# Mutations in a Minibinder Against an Arsenate Reductase-like Protein

The target is an arsenate reductase-like protein from *Spirochaeta thermophila*.

Target sequence: MVCIWRCEVNIIVYGTRKCRNTQKAIRFFKERRIPVQFFDLTERPFSPGEARKIAQALGNDVIDTESRLYRERLAFMEVSLEELLLEHPGALRTPVVREGTRITAGYVPEVWSSWFS

Starting binder sequence: GMTYEELVEEYLERREKFFEKLEQKELIEDPEERKEYVESYYYSTRGFLRQIKWDVEALVKKNPDSEEVKKIGKIMMEAIQEDFEKLEKIKQ

Folding the sequences together gives this model.
């Protein structure tokens, strides 16, 4: 029973195919033979439940304040984190990477490595 | 920059995919799952329509001397408004 849980590590990568950091994250897990499920946010949006959990875990760290969408539009608007996650994936620090209750934003391989040590 | 032809093509292609996804709600039997599905695609579609609207406004602003761009921009803004209205009806 306990062994099954460790052998079935489920990594979810949320991002877009055009995001280089998302591509690098997928490669990071594949090179280590860790199963990964990729969700392209342009085709499969967050559910409201997923958005709420991610917003609670990451707070403002999920925002890519350097993105054009954020700098030119969203920075001047009152937009909740849940609305930003649901409506504006172009302003997110992709990839958002999830393993169970552990969630990260951006390319942070050192954190992911600690998940398997 | 994006030309008005590229923007029109992107709008038409992507809007079709979004509304097709929303119509697929009828394939979901569980009422709670269907509600969450519709809600997810409602917000993503609204975000897309807002982004296209901003891009059209930016294109028109950048081409103040082009009557062609202004005319196409007006047509696109009317179509986008109709899509916003269609989206709200689907949410009901």
């Amino acid at each position: 029973m306990v062994c099954i849980w460790r052998c079935e590590v489920n990594i979810i990568v949320y991002g877009t195919r055009k995001c280089r950091n998302t591509q690098k994250a997928i490669r990071f897990f594949k090179e280590r033979r860790i199963p990964v499920q990729f969700f392209d946010l342009t085709e499969r949006p967050f559910s409201p439940g997923e958005a709420r959990k991610i917003a609670q875990a990451l707070g403002n760290d999920v925002i890519d304040t350097e993105s054009r969408l954020y700098r030119e539009r969203l920075a001047f608007m009152e937009v909740s984190l849940e609305e930003l996650l649901l409506e504006h994936p172009g302003a997110l620090r992709t990839p958002v990477v999830r393993e169970g209750t552990r969630i990260t934003a951006g390319y942070v391989p050192e954190v992911w490595s600690s998940w398997f040590s | 920059g994006m030309t008005y032809e590229e923007l029109v093509e992107e709008y038409l292609e992507r809007r079709e995919k979004f509304f097709e996804k929303l119509e697929q709600k009828e394939l979901i039997e569980d009422p709670e799952e269907r509600k969450e599905y519709v809600e997810s695609y409602y917000y993503s579609t609204r975000g897309f329509l807002r982004q296209i609207k901003w891009d059209v406004e930016a294109l028109v602003k950048k081409n103040p001397d082009s009557e062609e761009v202004k005319k196409i921009g007006k047509i696109m803004m009317e179509a986008i408004q109709e899509d916003f209205e269609k989206l709200e009806k689907i949410k009901q």

All structures and binding outcomes described here are computed predictions, and none comes from an experiment.

## 1. R to D at position 50

The first step mutates R to D at binder position 50, and predicted binding is greatly reduced relative to the starting design, which remains the baseline. R50, on the binder's second helix, forms salt bridges with the target's E83 and E87. With D50 the binder takes a different pose, and the new residue only grazes target K30. The likely cause is charge reversal, which turns attraction to the acidic pair into repulsion.

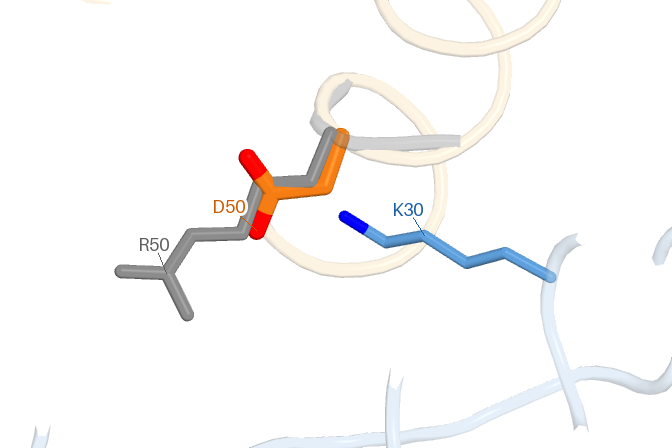
R to D at position 50 near target K30, with the old binder laid onto the new pose, the old side chain in gray, the new in orange and the target residue in blue. Dashes in these pictures mark polar contacts in a single prediction; the description keeps to bonds found in a majority of the models.

## 2. S to Y at position 40

Mutating S to Y at position 40 sharply reduces predicted binding. In the baseline, the binder's S40 hydrogen-bonds to the backbone of F46 in a target loop, whereas the variant cannot be placed reliably. A serine must lie close to the loop to make this bond, so there is probably no room for an aromatic ring.

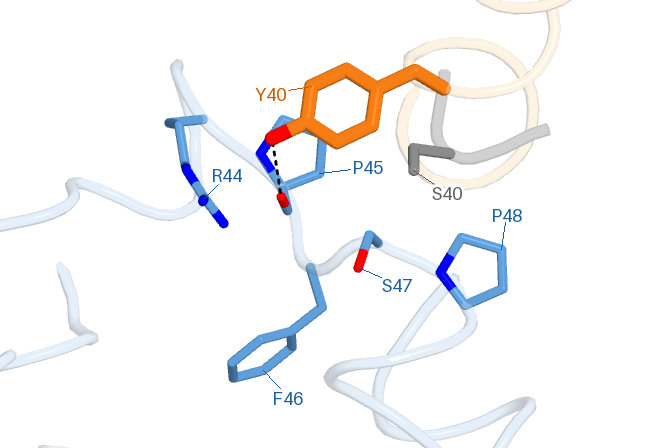
S to Y at position 40, beside target residues R44 through P48.

## 3. S to L at position 44

With S to L at position 44, predicted binding is improved. The serine rests against target P45, while leucine reaches both P45 and P89, plausibly burying more nonpolar surface between the proline rings. Elsewhere, binder Y43 gains contact with target E83, binder R50 loses its salt bridge to that residue, and binder E36 leaves target S47. This variant becomes the baseline.

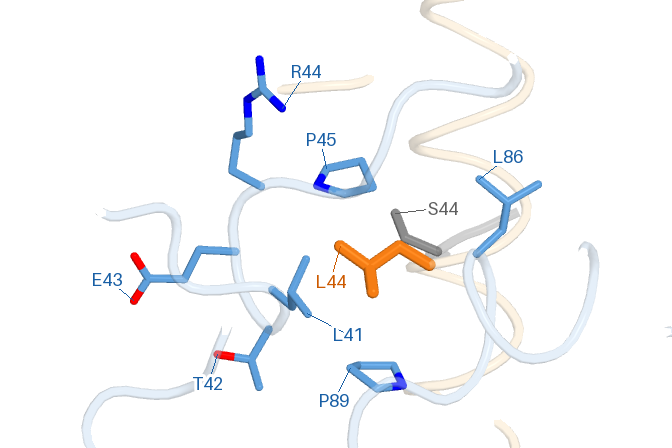
S to L at position 44, among target residues including T42, P45, L86 and P89.

## 4. E to Y at position 36 and L to W at position 44

Combining E to Y at position 36 with L to W at position 44 leaves predicted binding essentially unchanged. Binder residue 36 shifts from target P48 to S47. The tryptophan lies along the target loop from T42 to P45 but lacks leucine's contact with P89, and binder S40 loses its hold on target P45 and F46. Gains and losses may cancel, although the two effects cannot be separated. Neither mutation is kept.

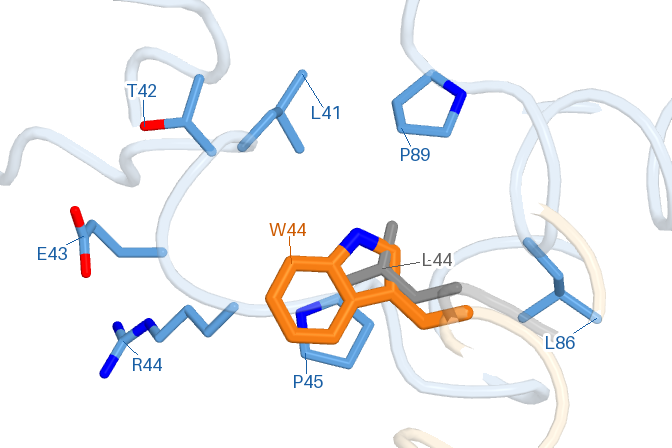
L to W at position 44, with target residues L41 through P45, L86 and P89.

## 5. Y to D at position 41

The mutation of Y to D at position 41 reduces predicted binding severely. The binder's tyrosine lies against target P45, which aspartate hardly reaches, and binder contacts with target P48 and E83 also disappear. New interactions, of binder Q51 with target H88 and binder D55 with target R73, do not compensate. Aromatic rings pair well with proline, and this pairing may help seat the helix.

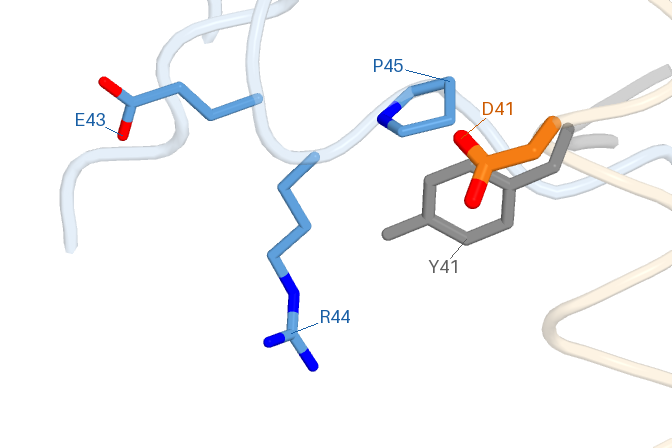
Y to D at position 41, facing target E43, R44 and P45.

## 6. R to P at position 46

After R to P at position 46, predicted binding is greatly reduced. The baseline's R46 forms salt bridges with target E83 and E87, and no dependable complex emerges for the variant. Proline removes both the positive charge and a backbone hydrogen-bond donor within the helix, so either lost attraction or distortion could be responsible.

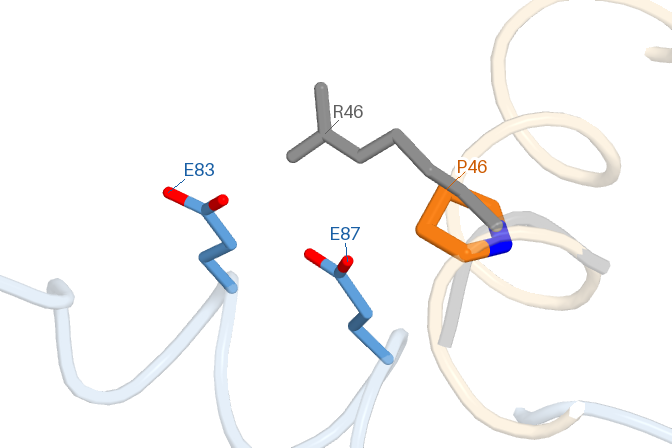
R to P at position 46 near target E83 and E87, with the variant laid onto the baseline pose.

## 7. Y to N at position 41

This step mutates Y to N at position 41, and predicted binding is strongly reduced. Like aspartate, asparagine scarcely meets target P45, and the same contacts with target P48 and E83 are lost. Added hydrogen bonds from binder K21 to the target's T42 backbone and from binder Q51 to target H88 bring no rescue. Since asparagine is neutral, the missing tyrosine ring explains both results better than charge does.

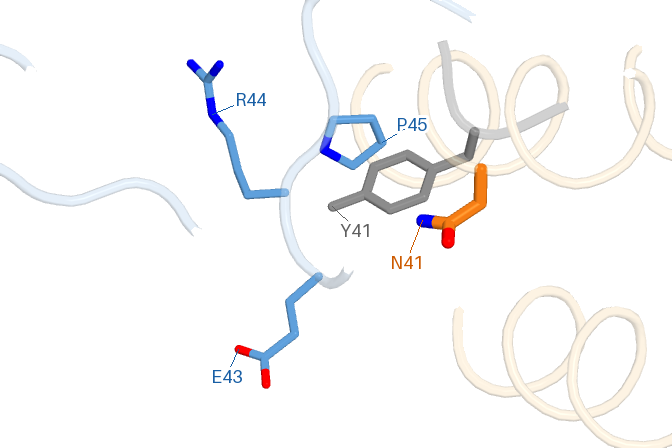
Y to N at position 41, alongside target E43, R44 and P45.

## 8. G to R at position 47

Changing G to R at position 47 brings a large reduction in predicted binding. The binder's glycine sits at the edge of contact with target E87 and H88, and the arginine variant has no well-defined placement. Although a positive charge near E87 looks complementary, the helix probably passes too close to the target to accommodate so long a side chain.

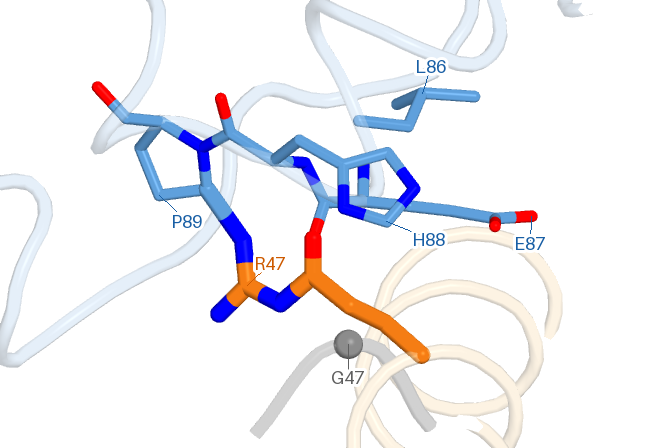
G to R at position 47, opposite target residues L86 through P89.

## 9. S to D at position 40 and Y to F at position 41

When S to D at position 40 accompanies Y to F at position 41, predicted binding is greatly reduced. Both original residues touch target P45, and the serine also bonds to the target's F46 backbone. The variant's pose is too uncertain to assign contacts. Phenylalanine keeps the ring, which casts suspicion on a carboxylate pressed against the loop, but loss of the tyrosine hydroxyl may also matter. The baseline is still the design from step 3.

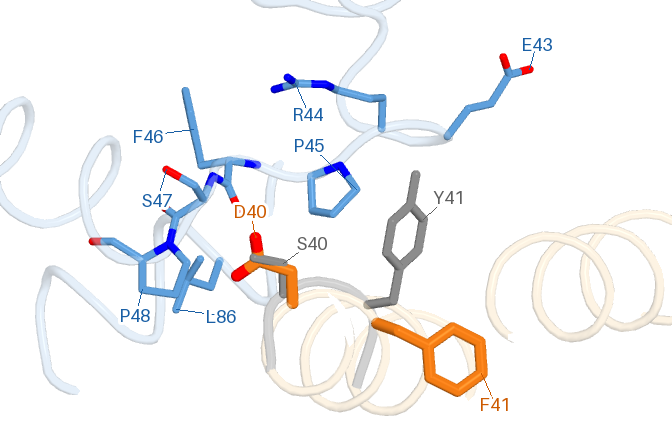
S to D at position 40 and Y to F at position 41 near target E43 through P48, with the variant laid onto the baseline pose.

## 10. E to D at position 36

Mutating E to D at position 36 improves predicted binding. Aspartate keeps the negative charge on a side chain one methylene shorter. Both residues lie against target P48, so the contacts do not explain the gain. The new baseline carries D36 and L44.

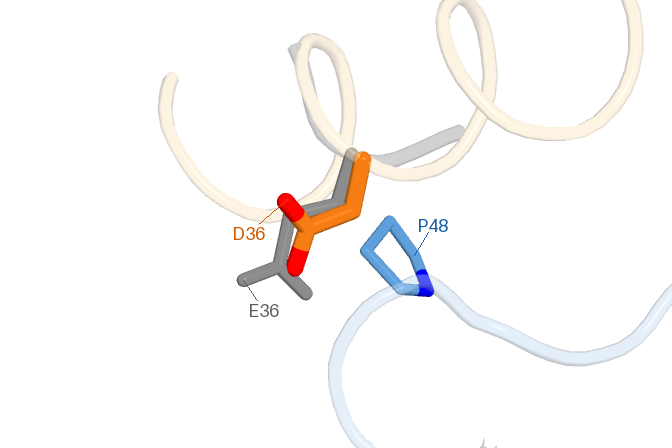
E to D at position 36, next to target P48.

## 11. F to L at position 18 and Q to E at position 51

Together, F to L at position 18 and Q to E at position 51 give improved predicted binding. Residue 18, on the binder's first helix, only brushes target T42 in either form. Binder E51 retains glutamine's contact with target L69 and adds packing and a hydrogen bond to target H88. A carboxylate is a good partner for histidine, making position 51 the likelier source of the gain, though neither mutation is tested alone. Both enter the baseline.

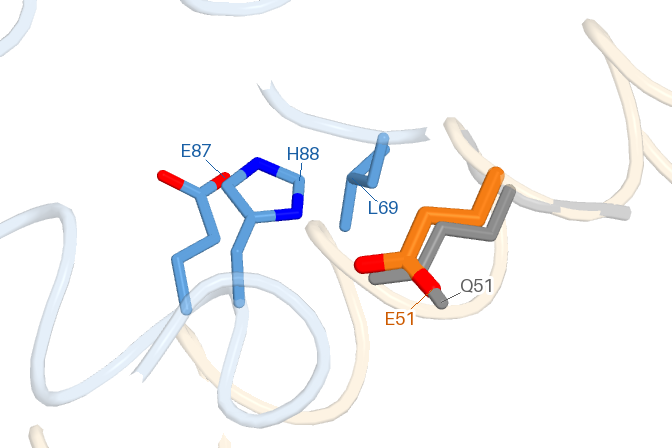
Q to E at position 51, with target L69, E87 and H88.

## 12. E to L at position 51

With E to L at position 51, predicted binding is sharply reduced. Leucine touches target L69 and R73 but cannot hydrogen-bond to H88. Contacts also rearrange along the interface: binder Y43 trades target E87 for P48, binder D55 pairs with target R73, and binder R14 and D36 lose target T42 and P48, respectively. Nonpolar packing appears to be a poor substitute for glutamate's polar interaction.

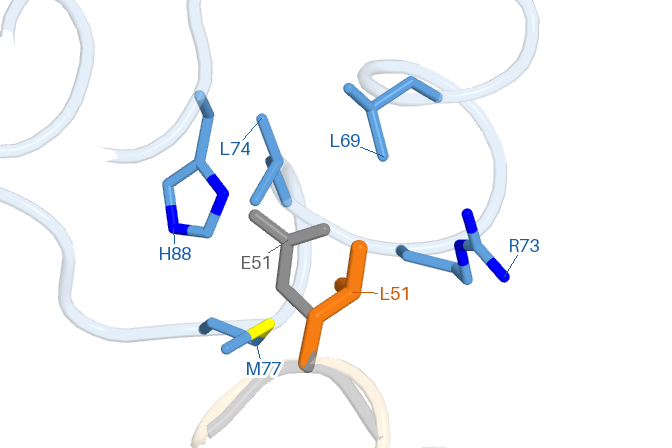
E to L at position 51 near target L69, R73 and H88, with the old binder laid onto the new pose.

## 13. L to P at position 44 and E to P at position 51

Introducing L to P at position 44 and E to P at position 51 reduces predicted binding drastically. In the baseline, the leucine contacts target T42, P45 and P89, and the glutamate engages target L69 and H88. The variant yields no trustworthy pose. Besides removing these side chains, the prolines probably disrupt the helix that presents most of the interface.

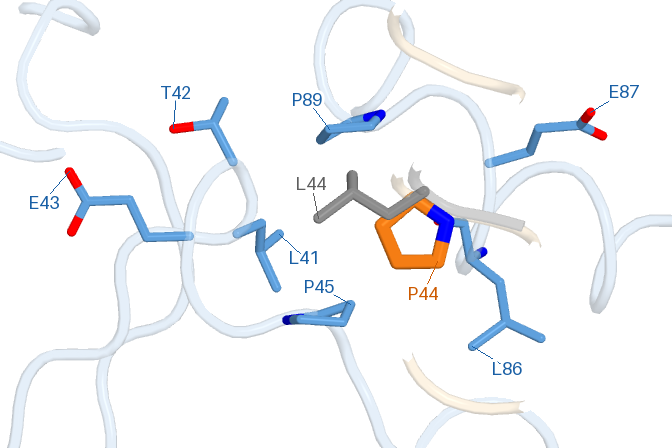
L to P at position 44 near target T42, P45 and P89, with the variant laid onto the baseline pose.

## 14. L to F at position 44 and E to L at position 51

This step pairs L to F at position 44 with E to L at position 51, and predicted binding is reduced. Phenylalanine keeps contact with target P45 and P89 but not T42. Binder L51 touches target L69, R73 and H88 without the hydrogen bond, while binder W54 exchanges target L69 for F76. The loss is milder than in step 12, suggesting that phenylalanine is tolerated and may partly offset L51. Neither mutation is carried forward.

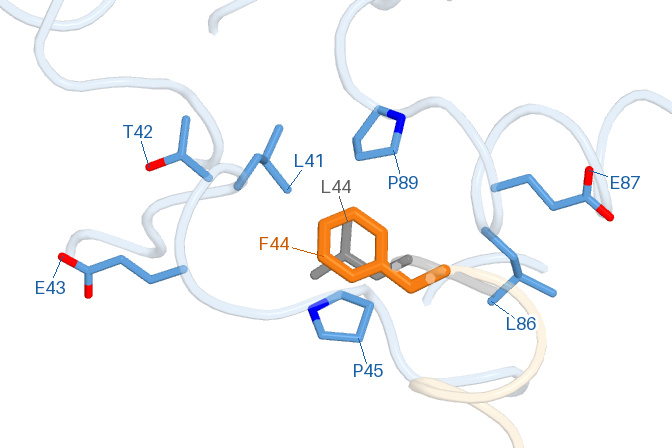
L to F at position 44, among target residues including T42, P45 and P89.

## 15. E to P at position 51

On its own, E to P at position 51 greatly reduces predicted binding. Proline still meets target L69, but both it and binder W54 are out of contact with target H88. This again points to the histidine as an important partner, with helix strain a possible further cost.

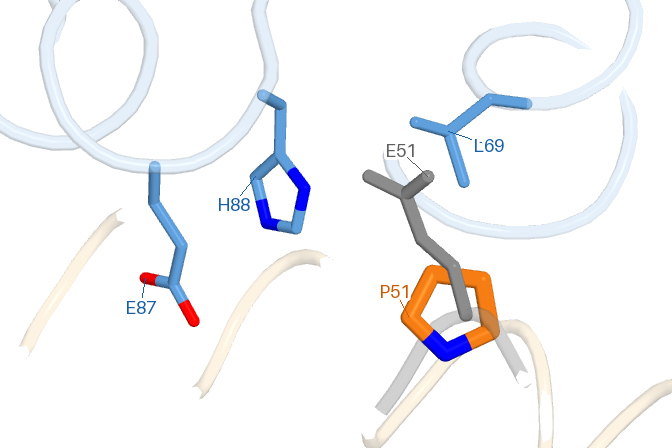
E to P at position 51, beside target L69, E87 and H88.

## 16. Y to F at position 43

Following Y to F at position 43, predicted binding is about the same. Either ring rests on target E83, L86 and E87, which suggests that the aromatic surface does the work and the hydroxyl adds little. The baseline keeps its tyrosine.

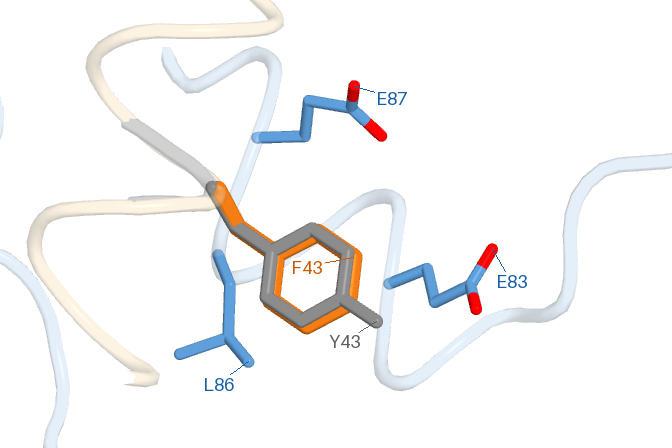
Y to F at position 43, with target E83, L86 and E87.

## 17. E to A at position 51

The mutation of E to A at position 51 leaves predicted binding much reduced. Alanine makes no lasting contact with the target, and binder W54 again loses target H88. Because alanine favors helices, backbone distortion is an unlikely explanation. What the leucine, proline and alanine variants share is the missing hydrogen bond to H88.

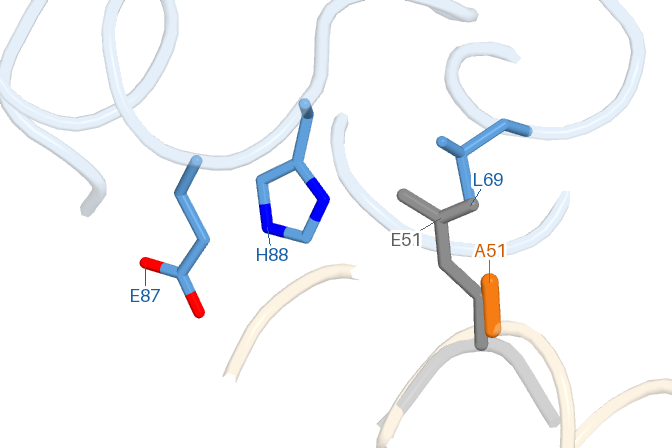
E to A at position 51, facing target L69, E87 and H88.

## 18. E to A at position 39 and E to Q at position 57

With E to A at position 39 and E to Q at position 57, predicted binding is effectively unchanged. Alanine preserves glutamate's contact with target P48, while binder residue 57 goes from skimming target R73 to having no stable partner. Binder D36 and D55 lose target P48 and R68, respectively, at no evident net cost. Neither glutamate seems essential, and the baseline is retained.

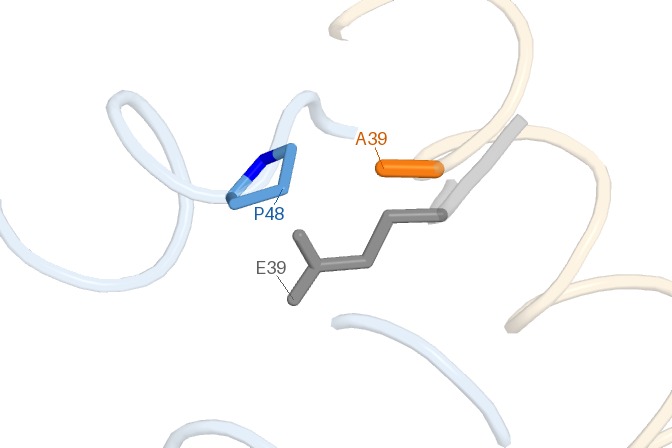
E to A at position 39, next to target P48.

## The resulting design and the target's preferences

The best design is the baseline set in step 11. It carries F to L at position 18, E to D at position 36, S to L at position 44 and Q to E at position 51, and its predicted binding is greatly improved over the start, with a confidently modelled interface.

Final binder sequence: GMTYEELVEEYLERREKLFEKLEQKELIEDPEERKDYVESYYYLTRGFLREIKWDVEALVKKNPDSEEVKKIGKIMMEAIQEDFEKLEKIKQ

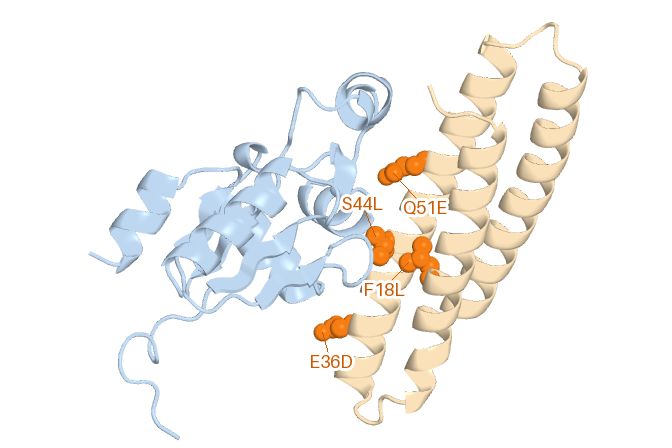
The whole final complex, with the target in pale blue, the binder in pale orange and the side chains that differ from the start as orange spheres.

The predictions favor an interface carried by the binder's second helix. Against the target loop around P45, they favor a small hydrogen-bonding serine at binder position 40, a tyrosine at 41, and a sizeable hydrophobic residue such as leucine at 44 that also reaches target P89. Facing the target's acidic E83 and E87, they favor an aromatic ring at binder position 43, arginines at 46 and 50, and glycine at 47. Farther along, glutamate is preferred at binder position 51, where it bonds to target H88. The binder's W54, never varied, lies nearby against target L69, R73, L74, M77 and H88. Aspartate is favored over glutamate at binder position 36, while 39 and 57 appear permissive.

The predictions disfavor a negative charge at binder position 50, bulky residues at 40 or 47, short polar replacements at 41, nonpolar residues at 51, and proline within the binding helix.